Designing a Minibinder for a Capnocytophaga C13 Family Peptidase

How do you grip a surface that is both oily and highly charged? That is the problem posed by this largely helical site on a C13 family peptidase from Capnocytophaga, where aromatic and aliphatic side chains lie among lysines, arginines and glutamates. A binder has to cover the hydrocarbon while accommodating the polar groups beside it.

The target sequence is: MINNSKILIVHSLDDSTEFLSVFKEAFEEYYFVIKSNKQEEIDKVHSKIKTLNEDDIFIFLGHGASNGLFAPSSTDIRIFDKKSANEMFENKNIVLLSCKSSDFIKELSTYKRIIGFSDIPSSMNEIIAERDIVGNQRNVNEEDIKKYNKCYTNSIIKALKLLFHKKITFSQLAKYIEFFLNKEIISILEDKAKENRKDLAKLLFEFRNEMVFKDK

Our 70-residue minibinder starts as: MDRFDRFDRFDFEDLRYMSDDFRNLFRSLARLLSEVDDDDDEWRPFLRGLFFRLREIAEDFTEEELKLLD

Predicted complex (target, then binder):
């Protein structure tokens, strides 16, 4: 009747994910940070997720690719791969705020419900790399990227507040995230003083469109 | 042909069950579209896409779910 699910938020923290510390400010009681890629720290994360039960909520914040979720300051050391994610996400409600997690989800089969995202170019280096690979000619600067990061994190946090205060269910979470994203997109477009407002709004529009929700 | 041709003539009857936030977003989109040249082949399709998706989202919310937005 009343949802008493436990909640765990793990932040894989390095210089490039520091901006995700807004989740600590919003949800300090659920927040656990890992600051190194040493196996001892990865084992702590695994131990914490193993204390969660069926229907509990796990949220990952950090780097990722189509084949895993990364430890801090690494492009090849994984906190979770296909095997460990399938073991530890079993029957849980999962949010993976990491690049290409919508692809990683395709390798997973044991979760109850999961939300993932596609490309999240959170720095100028990633925007430049995106231009070279995909051919997107975005006119955005460092301040625009900071605004983009603030907009989607704020949208997710607003929706999570509704979830954690038991005002919505996990199955409703994605549509509230999308609504708050649309609100941010339109607000950006209305700011006629913003030089790059169109390209910034398009970044957030793509983030919104590429969010996926799967219910097993 | 395209049912979204009419985004700049938004029907108030369609909004009467929506939250204030949804109504304000639709009004903002209508205003943005009114400010774009008719032959703009970039801004107009983008704003039309936003309007279409916002309407789909609004139709997916129940009356009780809409109250949580305000």
């Amino acid at each position: 009747m009343i949802n008493n699910s436990k909640i765990l938020i793990v932040h894989s923290l390095d210089d490039s994910t520091e901006f995700l510390s807004v989740f600590k400010e919003a949800f300090e009681e659920y927040y656990f940070v890992i600051k190194s890629n040493k196996q001892e720290e990865i084992d702590k994360v695994h131990s914490k997720i193993k204390t969660l039960n069926e229907d509990d909520i796990f949220i990952f914040l950090g780097h990722g690719a189509s084949n895993g979720l990364f430890a801090p300051s690494s492009t090849d050391i994984r906190i979770f791969d296909k095997k460990s994610a399938n073991e530890m996400f079993e029957n849980k409600n999962i949010v993976l705020l990491s690049c290409k997690s919508s692809d990683f989800i395709k390798e997973l089969s044991t979760y109850k419900r999961i939300i993932g995202f596609s490309d999240i170019p959170s720095s100028m280096n990633e925007i430049i790399a995106e231009r070279d690979i995909v051919g997107n000619q975005r006119n955005v600067n460092e301040e625009d990227i900071k605004k983009y990061n603030k907009c989607y994190t704020n949208s997710i946090i607003k929706a999570l507040k509704l979830l954690f205060h038991k005002k919505i269910t996990f199955s409703q979470l994605a549509k509230y995230i999308e609504f708050f994203l649309n609100k941010e997109i339109i607000s950006i477009l209305e700011d006629k003083a913003k030089e790059n407002r169109k390209d910034l709004a398009k970044l957030l529009f793509e983030f919104r469109n590429e969010m996926v929700f799967k219910d097993k | 042909m395209d049912r979204f041709d009419r985004f700049d003539r938004f029907d108030f009857e369609d909004l009467r069950y929506m939250s204030d936030d949804f109504r304000n977003l639709f009004r903002s989109l209508a205003r943005l579209l009114s400010e774009v040249d008719d032959d703009d082949d970039e801004w107009r399709p983008f704003l039309r896409g936003l309007f279409f998706r916002l309407r789909e989202i609004a139709e997916d919310f129940t009356e009780e779910e809409l109250k949580l937005l305000d």

All the structures and outcomes here are computational predictions, computed rather than measured. The binder meets the target mainly through its third, fourth and fifth helices. Each candidate edits the current lead, initially the starting design, and is compared with it.

We begin with E42D, and the modelled interface improves. In the binder's fourth helix, Glu42 rests against the target's Lys198 and forms salt bridges with it and Lys202. Aspartate gives up the packing but keeps the bridges. A shorter, less flexible side chain may be easier to hold in place, though the contacts alone do not explain the gain. We carry Asp42 forward.

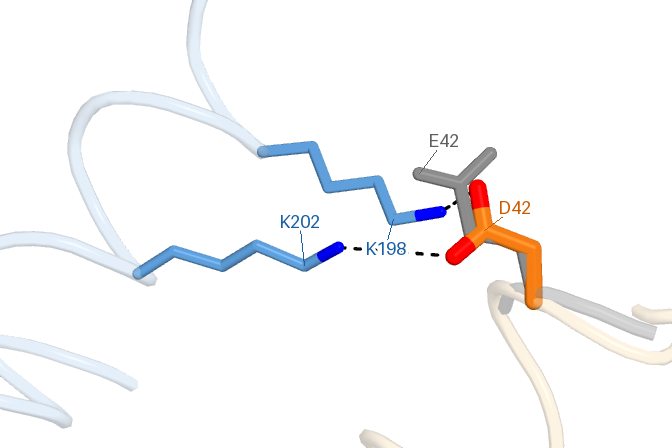
E42D beside Lys198 and Lys202, with the old side chain in gray, the new one in orange and target residues in blue. Here and below, any dashes link polar atoms that lie close in one sampled model; the text goes by what most predictions agree on, which may be fewer bonds.

The candidate S28A/L32F/I57N ranks higher and becomes the current lead. In the third helix, Ala28 still touches the target's Glu190 but lacks serine's hydrogen bond, while Phe32 covers the target's Leu189 and Glu190, as leucine did. In the fourth helix, Ile57 only leaned on the target's Glu178. Asn57 keeps that contact, adds Phe179, and hydrogen-bonds to Asn182 and the backbone of Lys175 and Phe179.

Nearby, the binder's Arg53 trades its salt bridge with the target's Glu178 for packing on Phe205 and hydrogen bonds involving Arg208 and Asn209. The binder's Leu29 and Trp43 lose touch with the target's Ile186 and Arg197, respectively. This comparison alone cannot divide the credit among the edits.

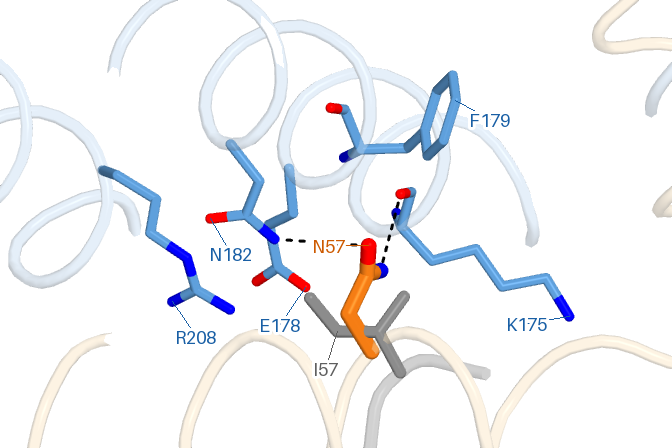
I57N among the target's Lys175, Glu178, Phe179, Asn182 and Arg208.

With N57E, the modelled interface deteriorates. Glutamate still bonds to the target's Asn182 and gains a salt bridge with Arg208, but it loses asparagine's bonds to the target backbone and brings negative charge close to Glu178. The binder's Arg53 also loses its backbone hydrogen bond with Arg208. The new bridge apparently cannot cover these costs, so Asn57 stays.

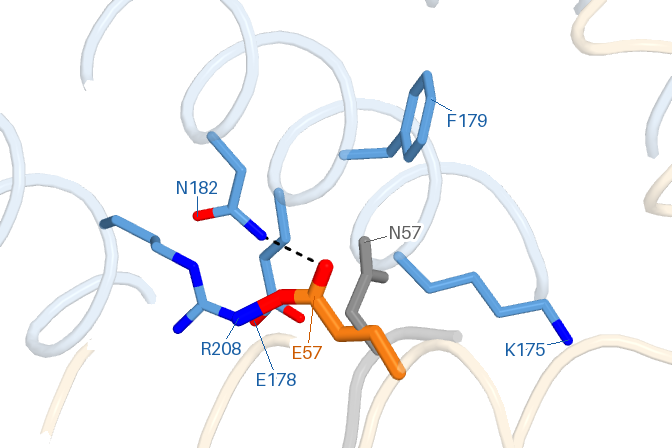
N57E near the target's Glu178, Asn182 and Arg208.

W43S is predicted to be tolerated, with the ranking about unchanged. In the fourth helix, Trp43 lies against the target's Leu189 and Lys198. Serine gives up that packing and hydrogen-bonds to Lys198, which may compensate. With nothing gained, we keep the current lead.

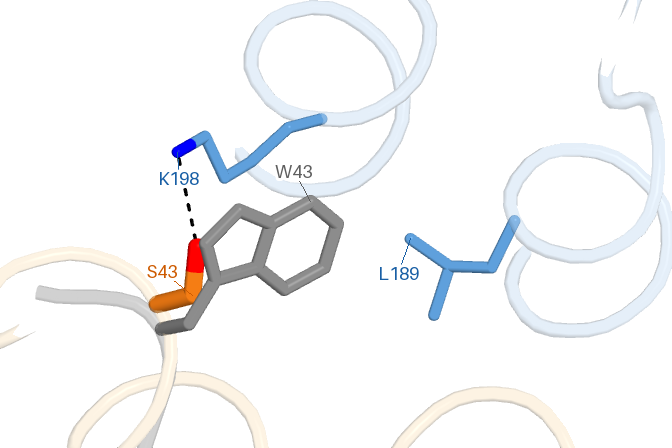
W43S beside the target's Leu189 and Lys198.

The reversion N57I is predicted to destabilize the complex severely. Isoleucine has no polar side-chain atoms, and only packing against the target's Glu178 remains. The binder's Arg53 returns to Glu178, abandoning Phe205, Asn209 and the backbone bond with Arg208. This isolates position 57, and suggests that asparagine both makes its own bonds and helps position Arg53. We retain Asn57.

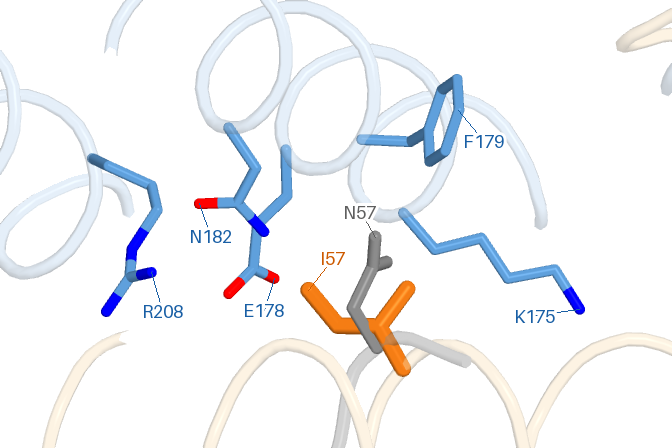
N57I with the target's Lys175, Glu178, Phe179 and Asn182.

L50T is computed to be strongly unfavorable and is set aside. From the fourth helix, Leu50 reaches the target's Ile185 and Phe205, whereas threonine reaches only Phe205. Shorter and more polar, it probably leaves this hydrophobic patch poorly filled.

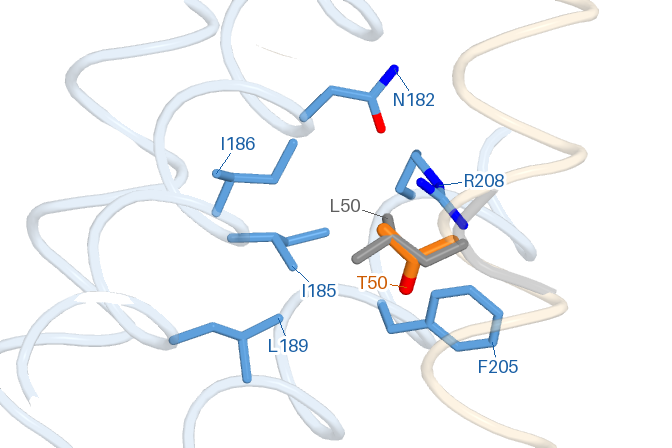
L50T facing the target's Ile185, Ile186, Leu189 and Phe205.

W43Y is predicted to be advantageous. Tyrosine lies against the target's Leu189 and Lys198, just as tryptophan did. Elsewhere, the binder's Phe32 gains contact with the target's Ile186, while the binder's Asp42 loses the salt bridges to Lys198 and Lys202. The smaller ring may preserve local packing while letting its neighbors settle, something serine's result suggests smallness alone does not deliver. Tyr43 joins the current lead.

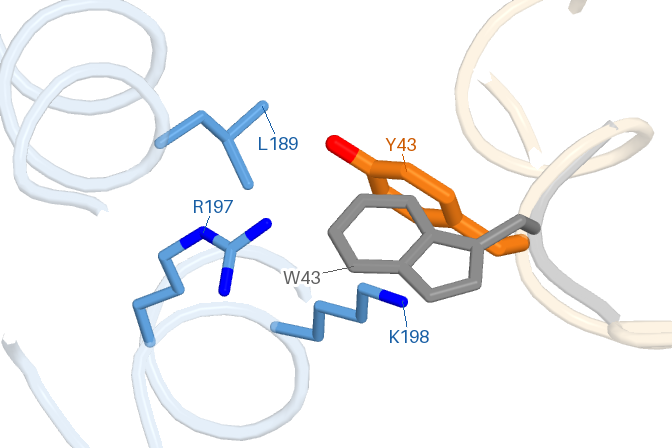
W43Y near the target's Leu189, Arg197 and Lys198.

R53P ranks far lower and is dropped. Arg53 packs against the target's Phe205, Arg208 and Asn209 and hydrogen-bonds with the latter pair, despite sharing Arg208's positive charge. With proline, no reliable bound arrangement emerges. Proline lacks both arginine's reach and a backbone amide hydrogen, so lost contacts and a disrupted fourth helix could each contribute.

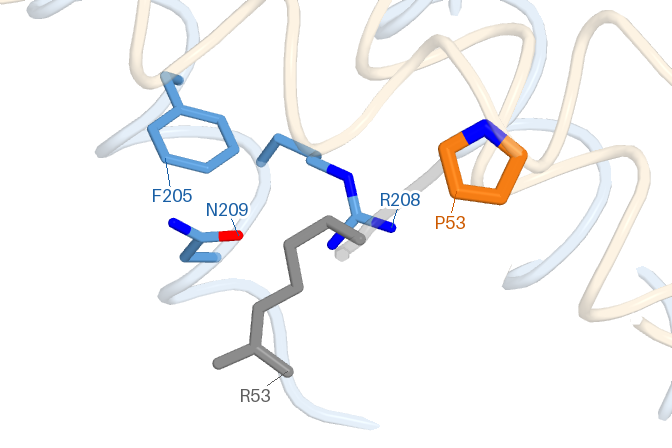
R53P laid onto the earlier design's pose, beside the target's Phe205, Arg208 and Asn209.

For N57G, the modelled interface deteriorates sharply. Glycine makes no lasting contact in place of asparagine's bonds to the target's Lys175, Phe179 and Asn182, and the binder's Arg53 again loses its backbone bond with Arg208. Simply making room here seems insufficient, and we keep asparagine.

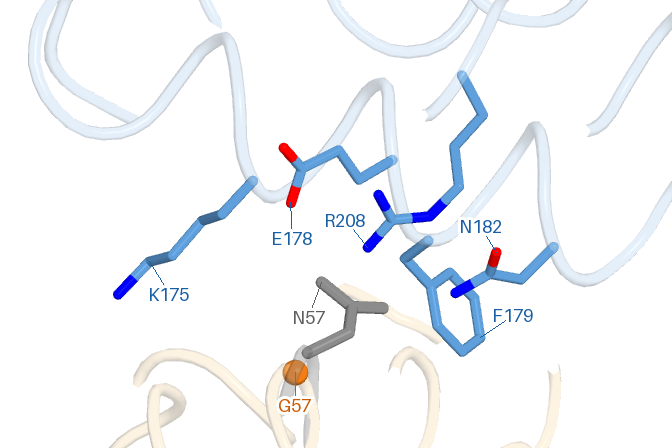
N57G amid the target's Lys175, Glu178, Phe179 and Asn182.

R6P ranks about level with the current lead and is not adopted. Position 6 lies in the first helix, where neither arginine nor proline steadily touches the target. That separation probably explains why proline matters so little here.

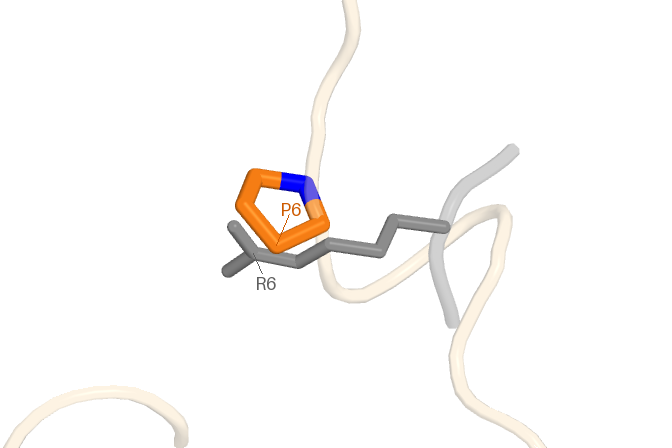
R6P, with the old binder laid onto the new pose and no target residue close enough to draw.

R9G is likewise computed to be neutral and is left behind. This first-helix position has no persistent target contact before or after. The binder's Asp42 regains its salt bridge to the target's Lys202, without an evident benefit.

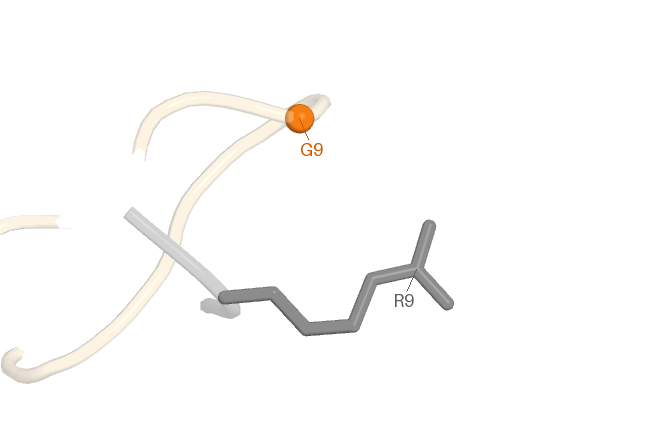
R9G, with the old binder overlaid on the new pose and no target residue within drawing range.

L68R is predicted to be tolerated, without improving on the current lead. In the fifth helix, Leu68 touches the target's Lys167 and Tyr176, while arginine finds no steady partner. The binder's Leu25 loses contact with Phe179, its Glu65 loses a backbone bond with Tyr176, and its Asp60 approaches the like-charged Glu178. The contacts do not explain why this costs so little, and Leu68 stays.

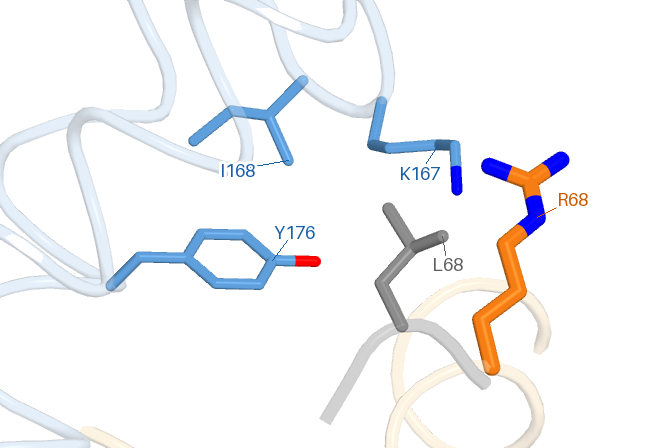
L68R near the target's Lys167, Ile168 and Tyr176.

E35D/F46I/L69M is predicted to be highly damaging and is discarded. Beforehand, the binder's Glu35, in the third helix, pairs with the target's Lys192. The binder's Phe46, in the fourth, sits among Leu189, Ala201, Lys202 and Phe205, and its Leu69, in the fifth, covers Tyr176 and Phe179. The candidate has no dependable docked structure. Losing the broad aromatic ring is a plausible cause, but the shorter acid or more flexible methionine could also matter.

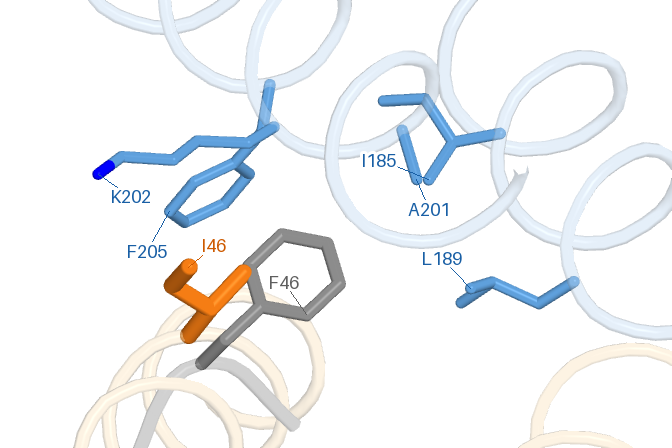
F46I among the target's Ile185, Leu189, Ala201, Lys202 and Phe205.

D60E leaves the ranking essentially unchanged. At the end of the fourth helix, glutamate preserves aspartate's backbone hydrogen bond with the target's Lys175 and adds packing against it. However, it approaches the negative Glu178, and the binder's Leu25 slips off Phe179. These effects may cancel, and we keep Asp60.

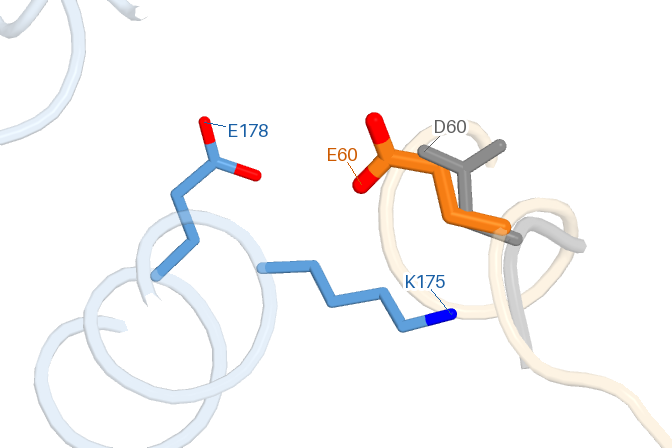
D60E beside the target's Lys175 and Glu178.

D21G/F61R/L68F is computed to be very unfavorable, so the current lead stands. The binder's Asp21, in the third helix, had touched the target's Phe179. The binder's Phe61, in a loop, had covered Lys175 and Tyr176, and its Leu68 had met Lys167 and Tyr176. The binder's placement now becomes uncertain. Arginine could repel Lys175, glycine could loosen the helix, and the new ring could crowd its neighbors, but we cannot separate these possibilities.

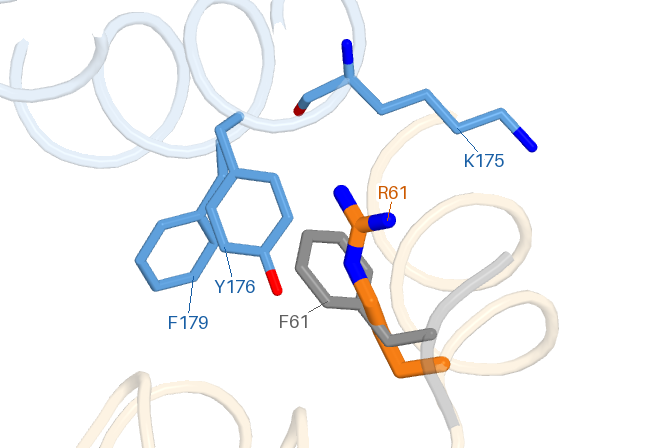
F61R near the target's Lys175, Tyr176 and Phe179.

L25K/A28H/F46V ranks much lower and is not kept. In the third helix, Leu25 had rested on the target's Phe179, Lys183 and Ile186, while Ala28 only grazed Ile186 and Glu190. No trustworthy complex is obtained. Lysine may bring charge onto hydrocarbon, histidine may be too bulky, and valine may underfill the space Phe46 occupied beside the target's Phe205. No single edit can take the blame.

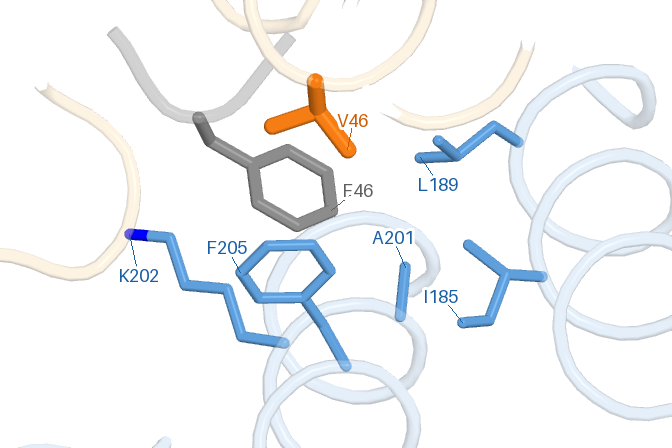
F46V facing the target's Leu189, Ala201, Lys202 and Phe205.

N57K is predicted to destabilize the complex greatly, and Asn57 remains. The model cannot place this candidate with confidence. Lysine might seem a natural partner for the target's Glu178, but its long, positive side chain probably cannot reproduce the compact amide's bonds to Asn182 and the target backbone.

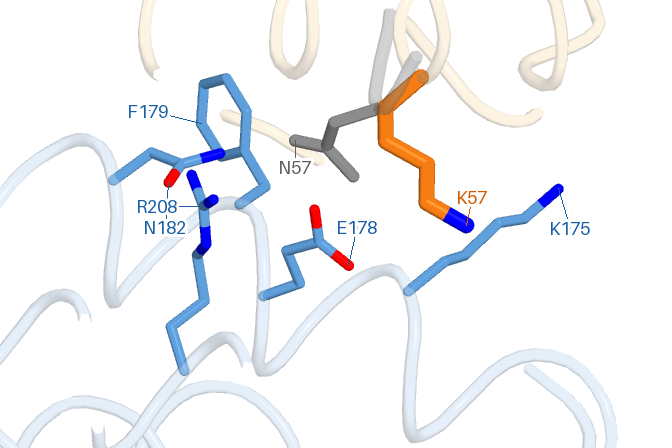
N57K among the target's Lys175, Glu178, Asn182 and Arg208.

The best design overall carries S28A/L32F/E42D/W43Y/I57N. It ranks far higher than the start, and its interface is predicted with confidence.

Its sequence is: MDRFDRFDRFDFEDLRYMSDDFRNLFRALARFLSEVDDDDDDYRPFLRGLFFRLRENAEDFTEEELKLLD

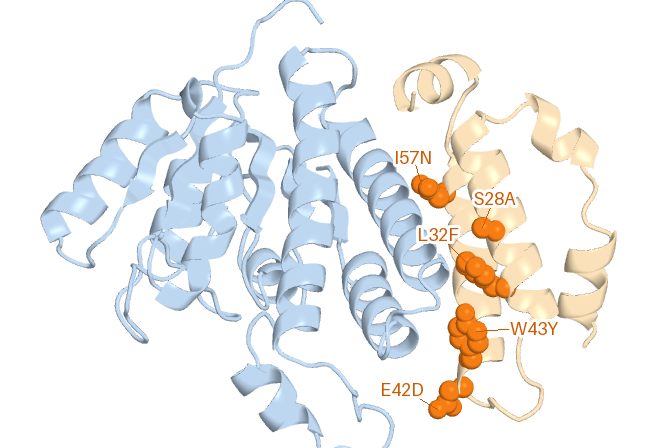
The whole final complex, with the target in pale blue, the binder in pale orange and side chains that differ from the start as orange spheres.

So what does this target want? The predictions favor a small, neutral amide at binder position 57, bonding to the target's Asn182 and nearby backbone, with the binder's Arg53 reaching Phe205, Arg208 and Asn209. They favor leucine at position 50, spanning the target's Ile185 and Phe205, and tyrosine at 43, against Leu189 and Lys198. The binder's Leu25, Phe32, Phe46, Phe61 and Leu69 supply further hydrophobic coverage, although their individual contributions are not isolated. Charged partners for the target's Glu190, Lys192 and Lys175 come from the binder's Arg31, Glu35 and Glu65.

The modelled interface is more forgiving at binder positions 6, 9, 60 and 68. What the predictions discourage is proline at 53, a short polar side chain at 50, and exchanging Asn57 for a charged residue, a hydrophobic one or glycine, even when a new salt bridge is on offer.